Engineer: An exposed β-strand edge offers backbone hydrogen bonds, but a partner must also suit the oily and charged side chains beside it. That is the problem with LEA-14, a late embryogenesis abundant protein from Corchorus.

The target: MENGSVQNFNLTNNHLNATFDFVLKAENPNRRISVYYDYIESTLMYEDQTIAFNTIDPFYQPRRNVTRVESKLVAQNLSLSPATFKDMRIEKTSGEIEVDVHFKARIRFKNMNQTIPSQ

The starting minibinder: MSARAERRKDGSLVFIFNADDDEENEEEFAFRIRYNFKTKSWDAEPISASASSSGSSSPVVNISLL

Computed backbone of the complex, before any changes:
Amino acid sequence: MENGSVQNFNLTNNHLNATFDFVLKAENPNRRISVYYDYIESTLMYEDQTIAFNTIDPFYQPRRNVTRVESKLVAQNLSLSPATFKDMRIEKTSGEIEVDVHFKARIRFKNMNQTIPSQ
Amino acid sequence: MSARAERRKDGSLVFIFNADDDEENEEEFAFRIRYNFKTKSWDAEPISASASSSGSSSPVVNISLL
């Protein structure tokens, strides 16, 4: 998966089925610093309702590294309020849907400090 | 915690984090997505997750949606 996508989007009987694939590009430009991602939690929101949640496994980025990370967010027969379902159907029919994706990540930096010589 | 979003010339978005070396920080960031069912593509724009930015020489990471 090189780009994000939405698959299997279906609205039936006040329920949502959909898969949202998000691809994050994480760049560590630091020349002497490594980056640890202890977790990245992903929460997909439509209006004020959470419709999917996922957690990315921990990973490590050495110095000057680029990593692509996939977060697959699945709504599986999710019950929606009648008002939310109506709003979502209107947006689907209009051809576009607006969602918010929230990430919470624990990030640690490890310095490879060089002792600067005294002159 | 603090984070800032910057727009690159190629249209991608970059979040810049400030973090302490000796502390595990939870960083929060978000994107507003407009998905087009006809073209099967989306636009993403950052939703500000930071209340401040500092001029420290803290390390950064760049996170963007593809």

Analyst: Every structure and effect here comes from a computed assessment of the interface, not from measurement. The binder's third and fifth strands pair with target strands. Each step alters the template, the best binder so far.

Engineer: What do E23→Y, E24→L, I33→V and N36→D do?

Analyst: They are predicted to be neutral, so the template stays. Binder V33 keeps its backbone bond to target V99 but no longer reaches V101, and binder D36 trades a hydrogen bond to target E96 for a like-charge encounter.

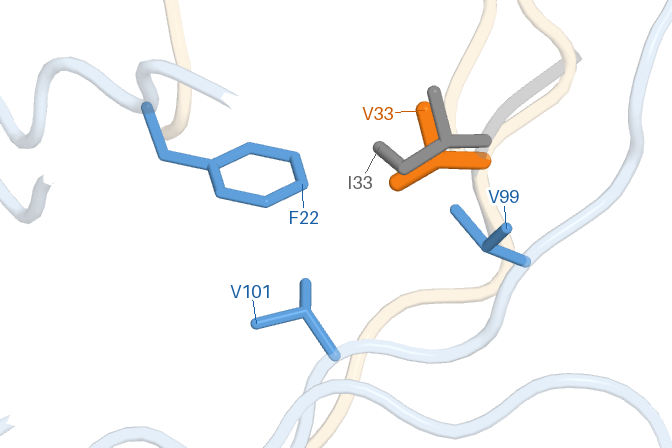
I33→V, old side chain gray and new orange, with target F22, V99 and V101 in blue. Each close-up shows one of several predicted models, with close polar atoms joined by dashes; the description keeps to bonds found in a majority of the models.

Engineer: And E26→D, E27→L and I33→A?

Analyst: The modelled interface improves, and all three enter the template. Binder D26 leaves target Y39 and K104 for a salt bridge with R106, while the leucine adds nonpolar contact with target A105. These gains may outweigh the alanine's lost side-chain contacts.

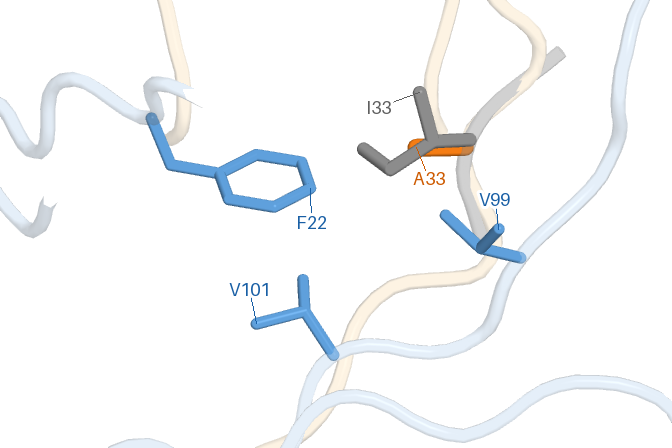
I33→A beside target F22, V99 and V101.

Engineer: What about A19→L with I47→L?

Analyst: The pair is predicted to be deleterious. Binder L19 reaches beyond target F109 to I33 and N111, and binder L47 still meets target D100. However, binder D22 loses its backbone bond to target F109, so added bulk may displace that loop.

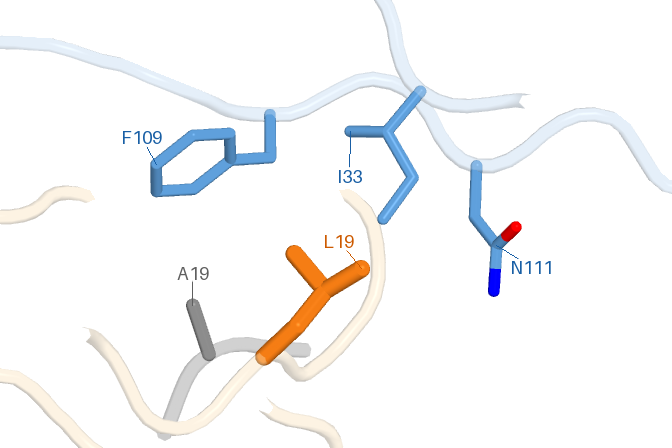
A19→L with target I33, F109 and N111.

Engineer: D22→L, Y35→V and P59→D?

Analyst: The modelled interface deteriorates. The leucine forfeits a salt bridge to target R108 and the backbone bond to F109. Although the valine gains target F22, the aspartate puts charge against oily target I33 and F109, probably a poor match.

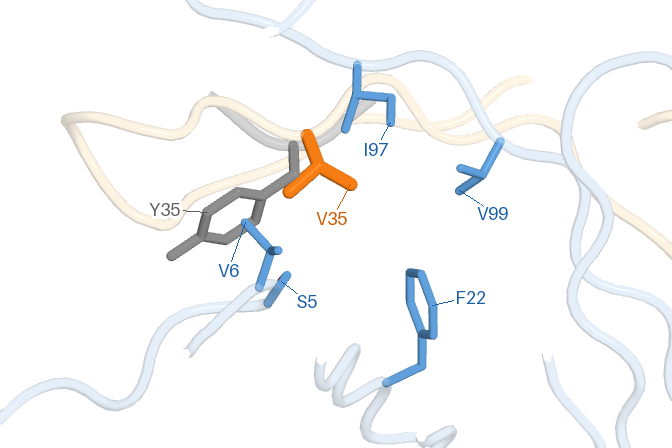
Y35→V among target S5, V6, F22, I97 and V99.

Engineer: How do D22→S and R34→L fare?

Analyst: They are predicted to be deleterious. The serine holds no stable contact, and the leucine touches target E96 and E98 without pairing charges. Losing salt bridges to target R108 and E98 is a plausible cause.

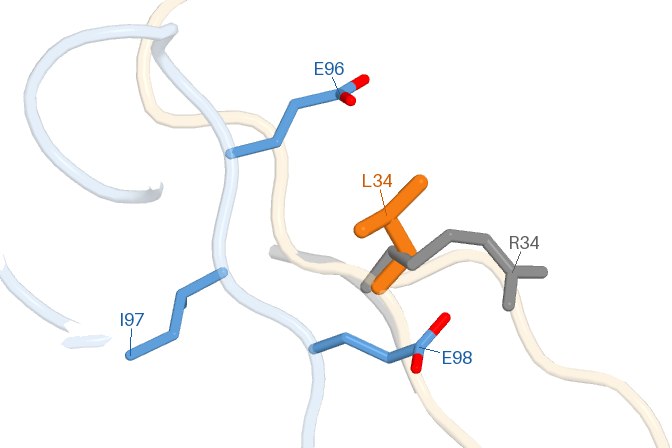
R34→L near target E96, I97 and E98.

Engineer: Take F17→I, D26→E, A30→G and L66→E.

Analyst: The modelled interface deteriorates sharply. The isoleucine retains target I107 and F109, but binder E26 drops the bridge to target R106, and glycine only grazes target H102. Binder E66 keeps backbone pairing yet loses side-chain contact with target V23 and R68.

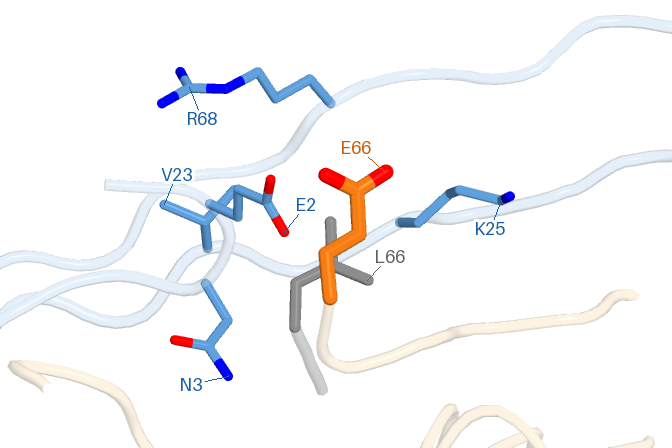
L66→E with target N3, V23, K25 and R68.

Engineer: What of E23→A with D26→E?

Analyst: This step is predicted to be neutral. Binder position 23 hardly engages the target either way. The bridge to target R106 disappears again, suggesting that its loss alone does not explain the previous step.

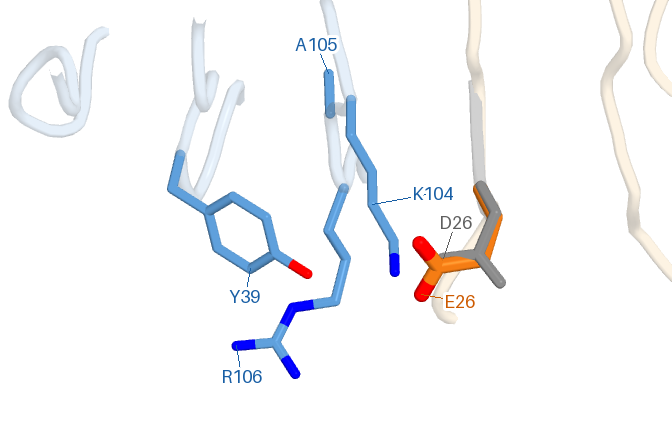
D26→E beside target Y39, K104, A105 and R106.

Engineer: And D21→E, E23→S and A30→G?

Analyst: Here the modelled interface deteriorates. The glutamate exchanges target K110 for target I33, the serine stays peripheral, and glycine again loosens contact with target H102. Binder D22 also loses its backbone bond, perhaps through a loop shift.

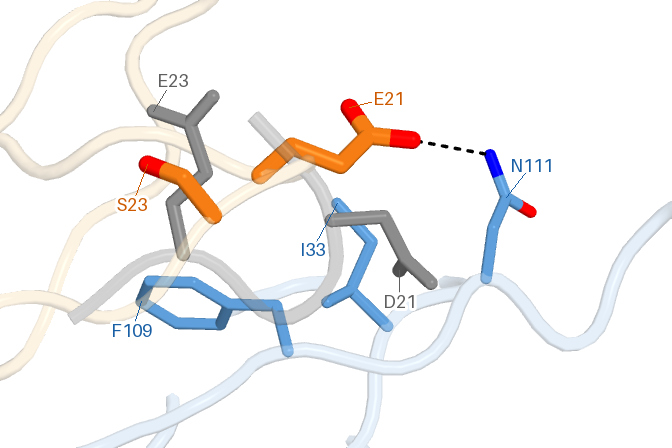
D21→E and E23→S near target I33, F109 and N111, with the old binder laid onto the new pose.

Engineer: F31→L, R34→S, F37→W and I47→T?

Analyst: Together they are predicted to be deleterious. Leucine and tryptophan preserve their predecessors' contacts. The likelier cost lies with the small polar residues: serine gives up the bridge to target E98, and threonine lets go of target D100.

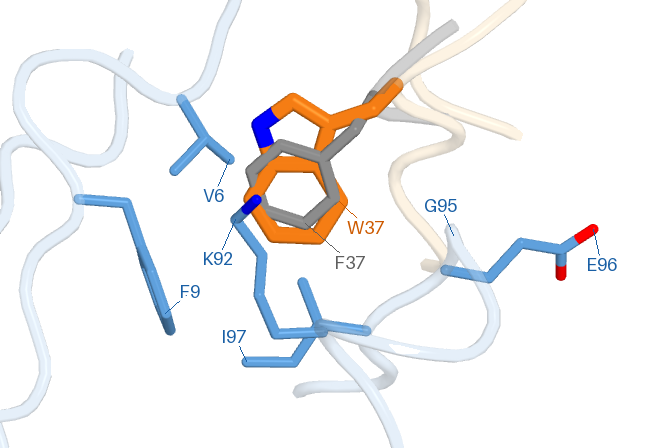
F37→W among target V6, F9, K92 and I97.

Engineer: What happens with A30→G, Y35→H and L66→S?

Analyst: The modelled interface deteriorates greatly. Glycine withdraws from target H102, histidine loses target S5, and serine abandons target V23 and R68, backbone bond included. Both steps replacing binder L66 fare badly, hinting that it anchors the strand, though both also carry A30→G.

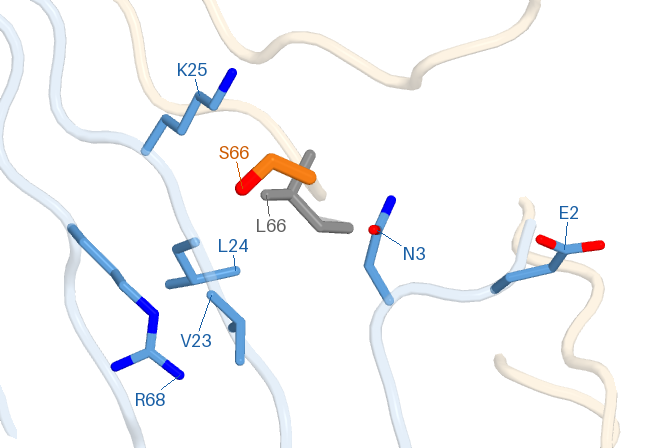
L66→S with target N3, V23, K25 and R68.

Engineer: Consider R32→Y, Y35→R and I47→T.

Analyst: They are predicted to be strongly deleterious. No reliable pose emerges, so the new contacts are unknown. Removing binder R32's salt bridge to target D100 and placing charge near target V6 could both contribute.

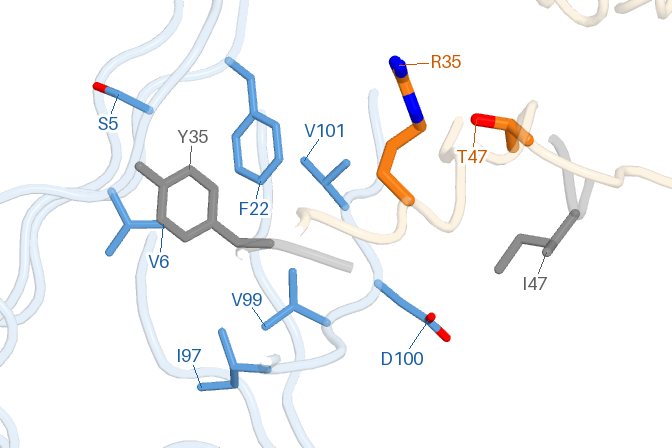
Y35→R and I47→T near target S5, V6, I97 and D100, with the variant laid onto the earlier design's pose.

Engineer: How about D21→T, E24→I and F37→L?

Analyst: The modelled interface deteriorates. Threonine loses the hydrogen bond to target N111, and isoleucine cannot form a salt bridge with target R106. Leucine no longer reaches target V6, E96 or I97, suggesting that this patch prefers a broad aromatic ring.

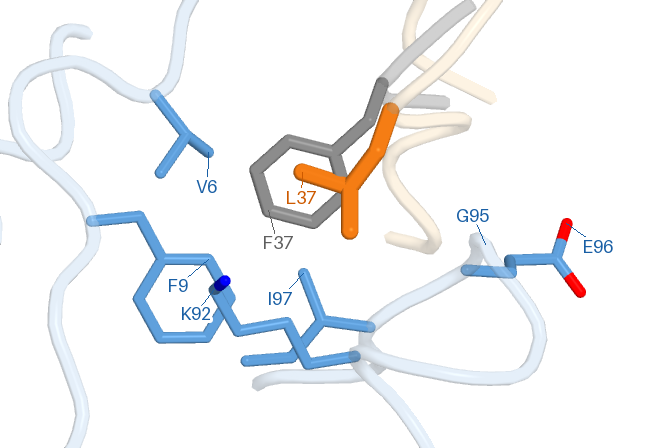
F37→L among target V6, F9, K92 and I97.

Engineer: And D21→P, F37→W, P59→Y and N62→I?

Analyst: The set is predicted to be beneficial and joins the template. Proline leaves target K110 and N111 for F109, while tryptophan keeps the phenylalanine's partners. Tyrosine adds target N30, and isoleucine lies against target E27, replacing a side-chain hydrogen bond while preserving backbone pairing. More nonpolar contact may help, but no single change can take the credit.

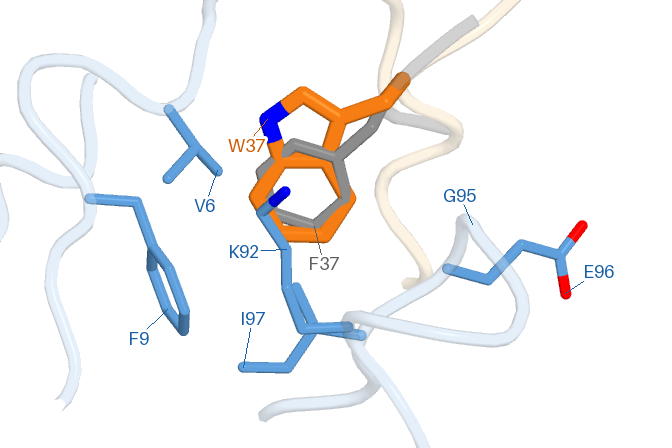
F37→W with target V6, F9, G95 and E96.

Engineer: What do E24→Q and R34→P do?

Analyst: The modelled interface is essentially unchanged, and the template stays. Salt bridges to target R106, E96 and E98 vanish, and proline usually suits strands poorly. The contacts do not explain this tolerance.

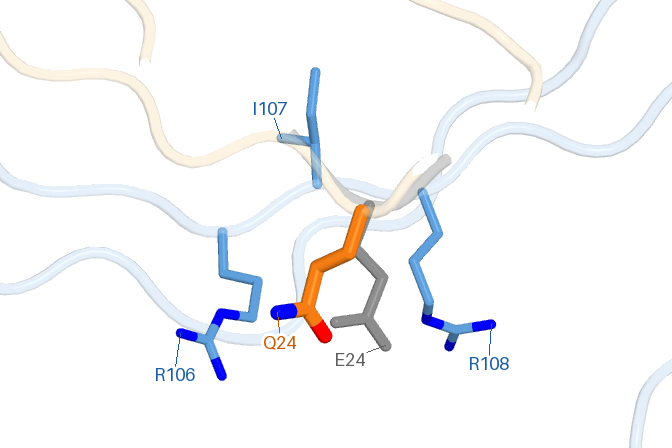
E24→Q beside target R106, I107 and R108.

Engineer: N25→V, Y35→R, I47→R and V60→N?

Analyst: That combination is predicted to be deleterious. Backbone bonds persist at binder positions 25, 35 and 60, but asparagine loses target P29, and binder R47 only brushes target D100. Binder R35 brings charge against nonpolar target V6, which may be costly.

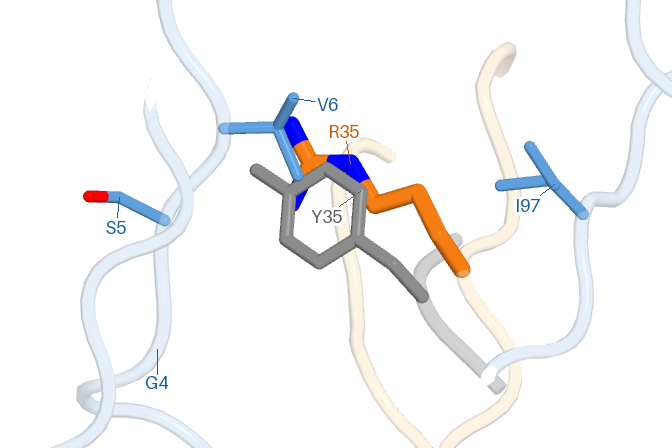
Y35→R near target G4, S5, V6 and I97.

Engineer: What about F17→I with E24→P?

Analyst: The modelled interface improves, and both are kept. Isoleucine touches target F109, where the template's phenylalanine has no stable contact. Proline stays against target R106 and R108, shedding a salt bridge but also a like-charge approach to target D38. It may steady the loop, since binder D22 regains its backbone bond to target F109.

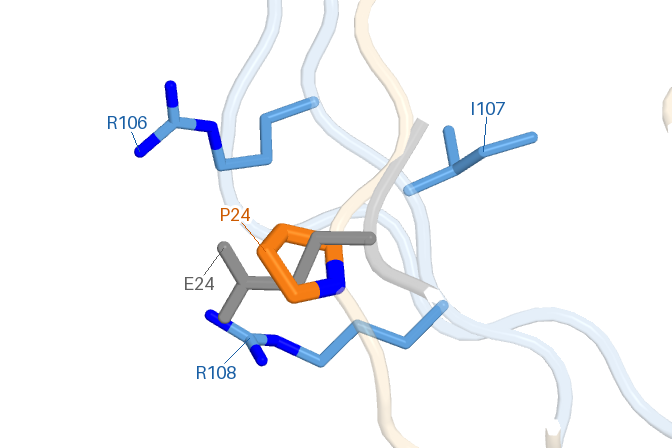
E24→P beside target R106, I107 and R108.

Engineer: And L27→A, A30→M and L65→K?

Analyst: They are predicted to be severely deleterious. Methionine still meets target H102, but alanine loses target I107, and lysine leaves the cluster of target F22, L24 and F103. Lost hydrophobic contact is the likely reason.

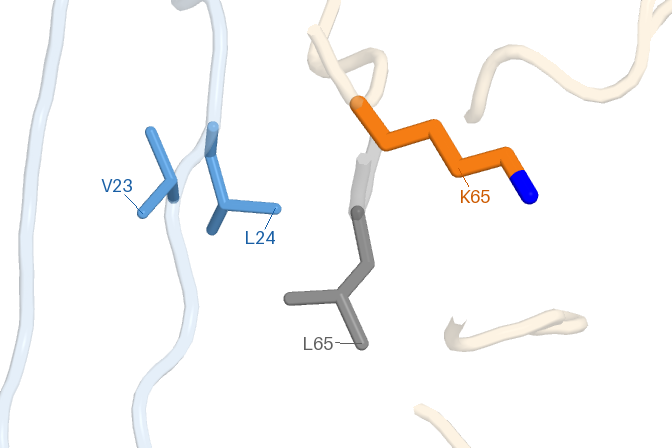
L65→K near target V23 and L24, with the old binder laid onto the new pose.

Engineer: Which design is best overall?

Analyst: The one carrying F17→I, D21→P, E24→P, E26→D, E27→L, I33→A, F37→W, P59→Y and N62→I. Its modelled interface improves greatly on the start, and the pose is confident.

Its sequence: MSARAERRKDGSLVFIINADPDEPNDLEFAFRARYNWKTKSWDAEPISASASSSGSSSYVVIISLL

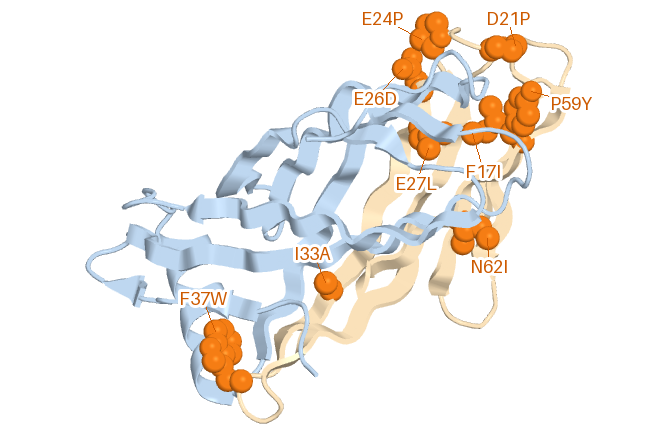
The final complex, target pale blue and binder pale orange, with side chains that differ from the start as orange spheres.

Engineer: So what does this target want?

Analyst: The predictions favor backbone pairing along two edges, through binder positions 25 to 37 and 62 to 66. They favor an aromatic at binder position 37, Y35 and W42 beside target V6, and hydrophobic side chains at binder positions 27, 65 and 66. Binder I17 and Y59 cover target F109, with a proline-flanked D22 bonding to its backbone. Charge fits where it has a partner, as binder R32 has in target D100, though the bridges from binder positions 24, 26 and 34 appear dispensable in some settings.

Since the changes come in groups, individual preferences remain inferences. The predictions lean against glycine at binder position 30, extra bulk at 19, replacing D22, and polar or charged substitutes at 35, 65 and 66.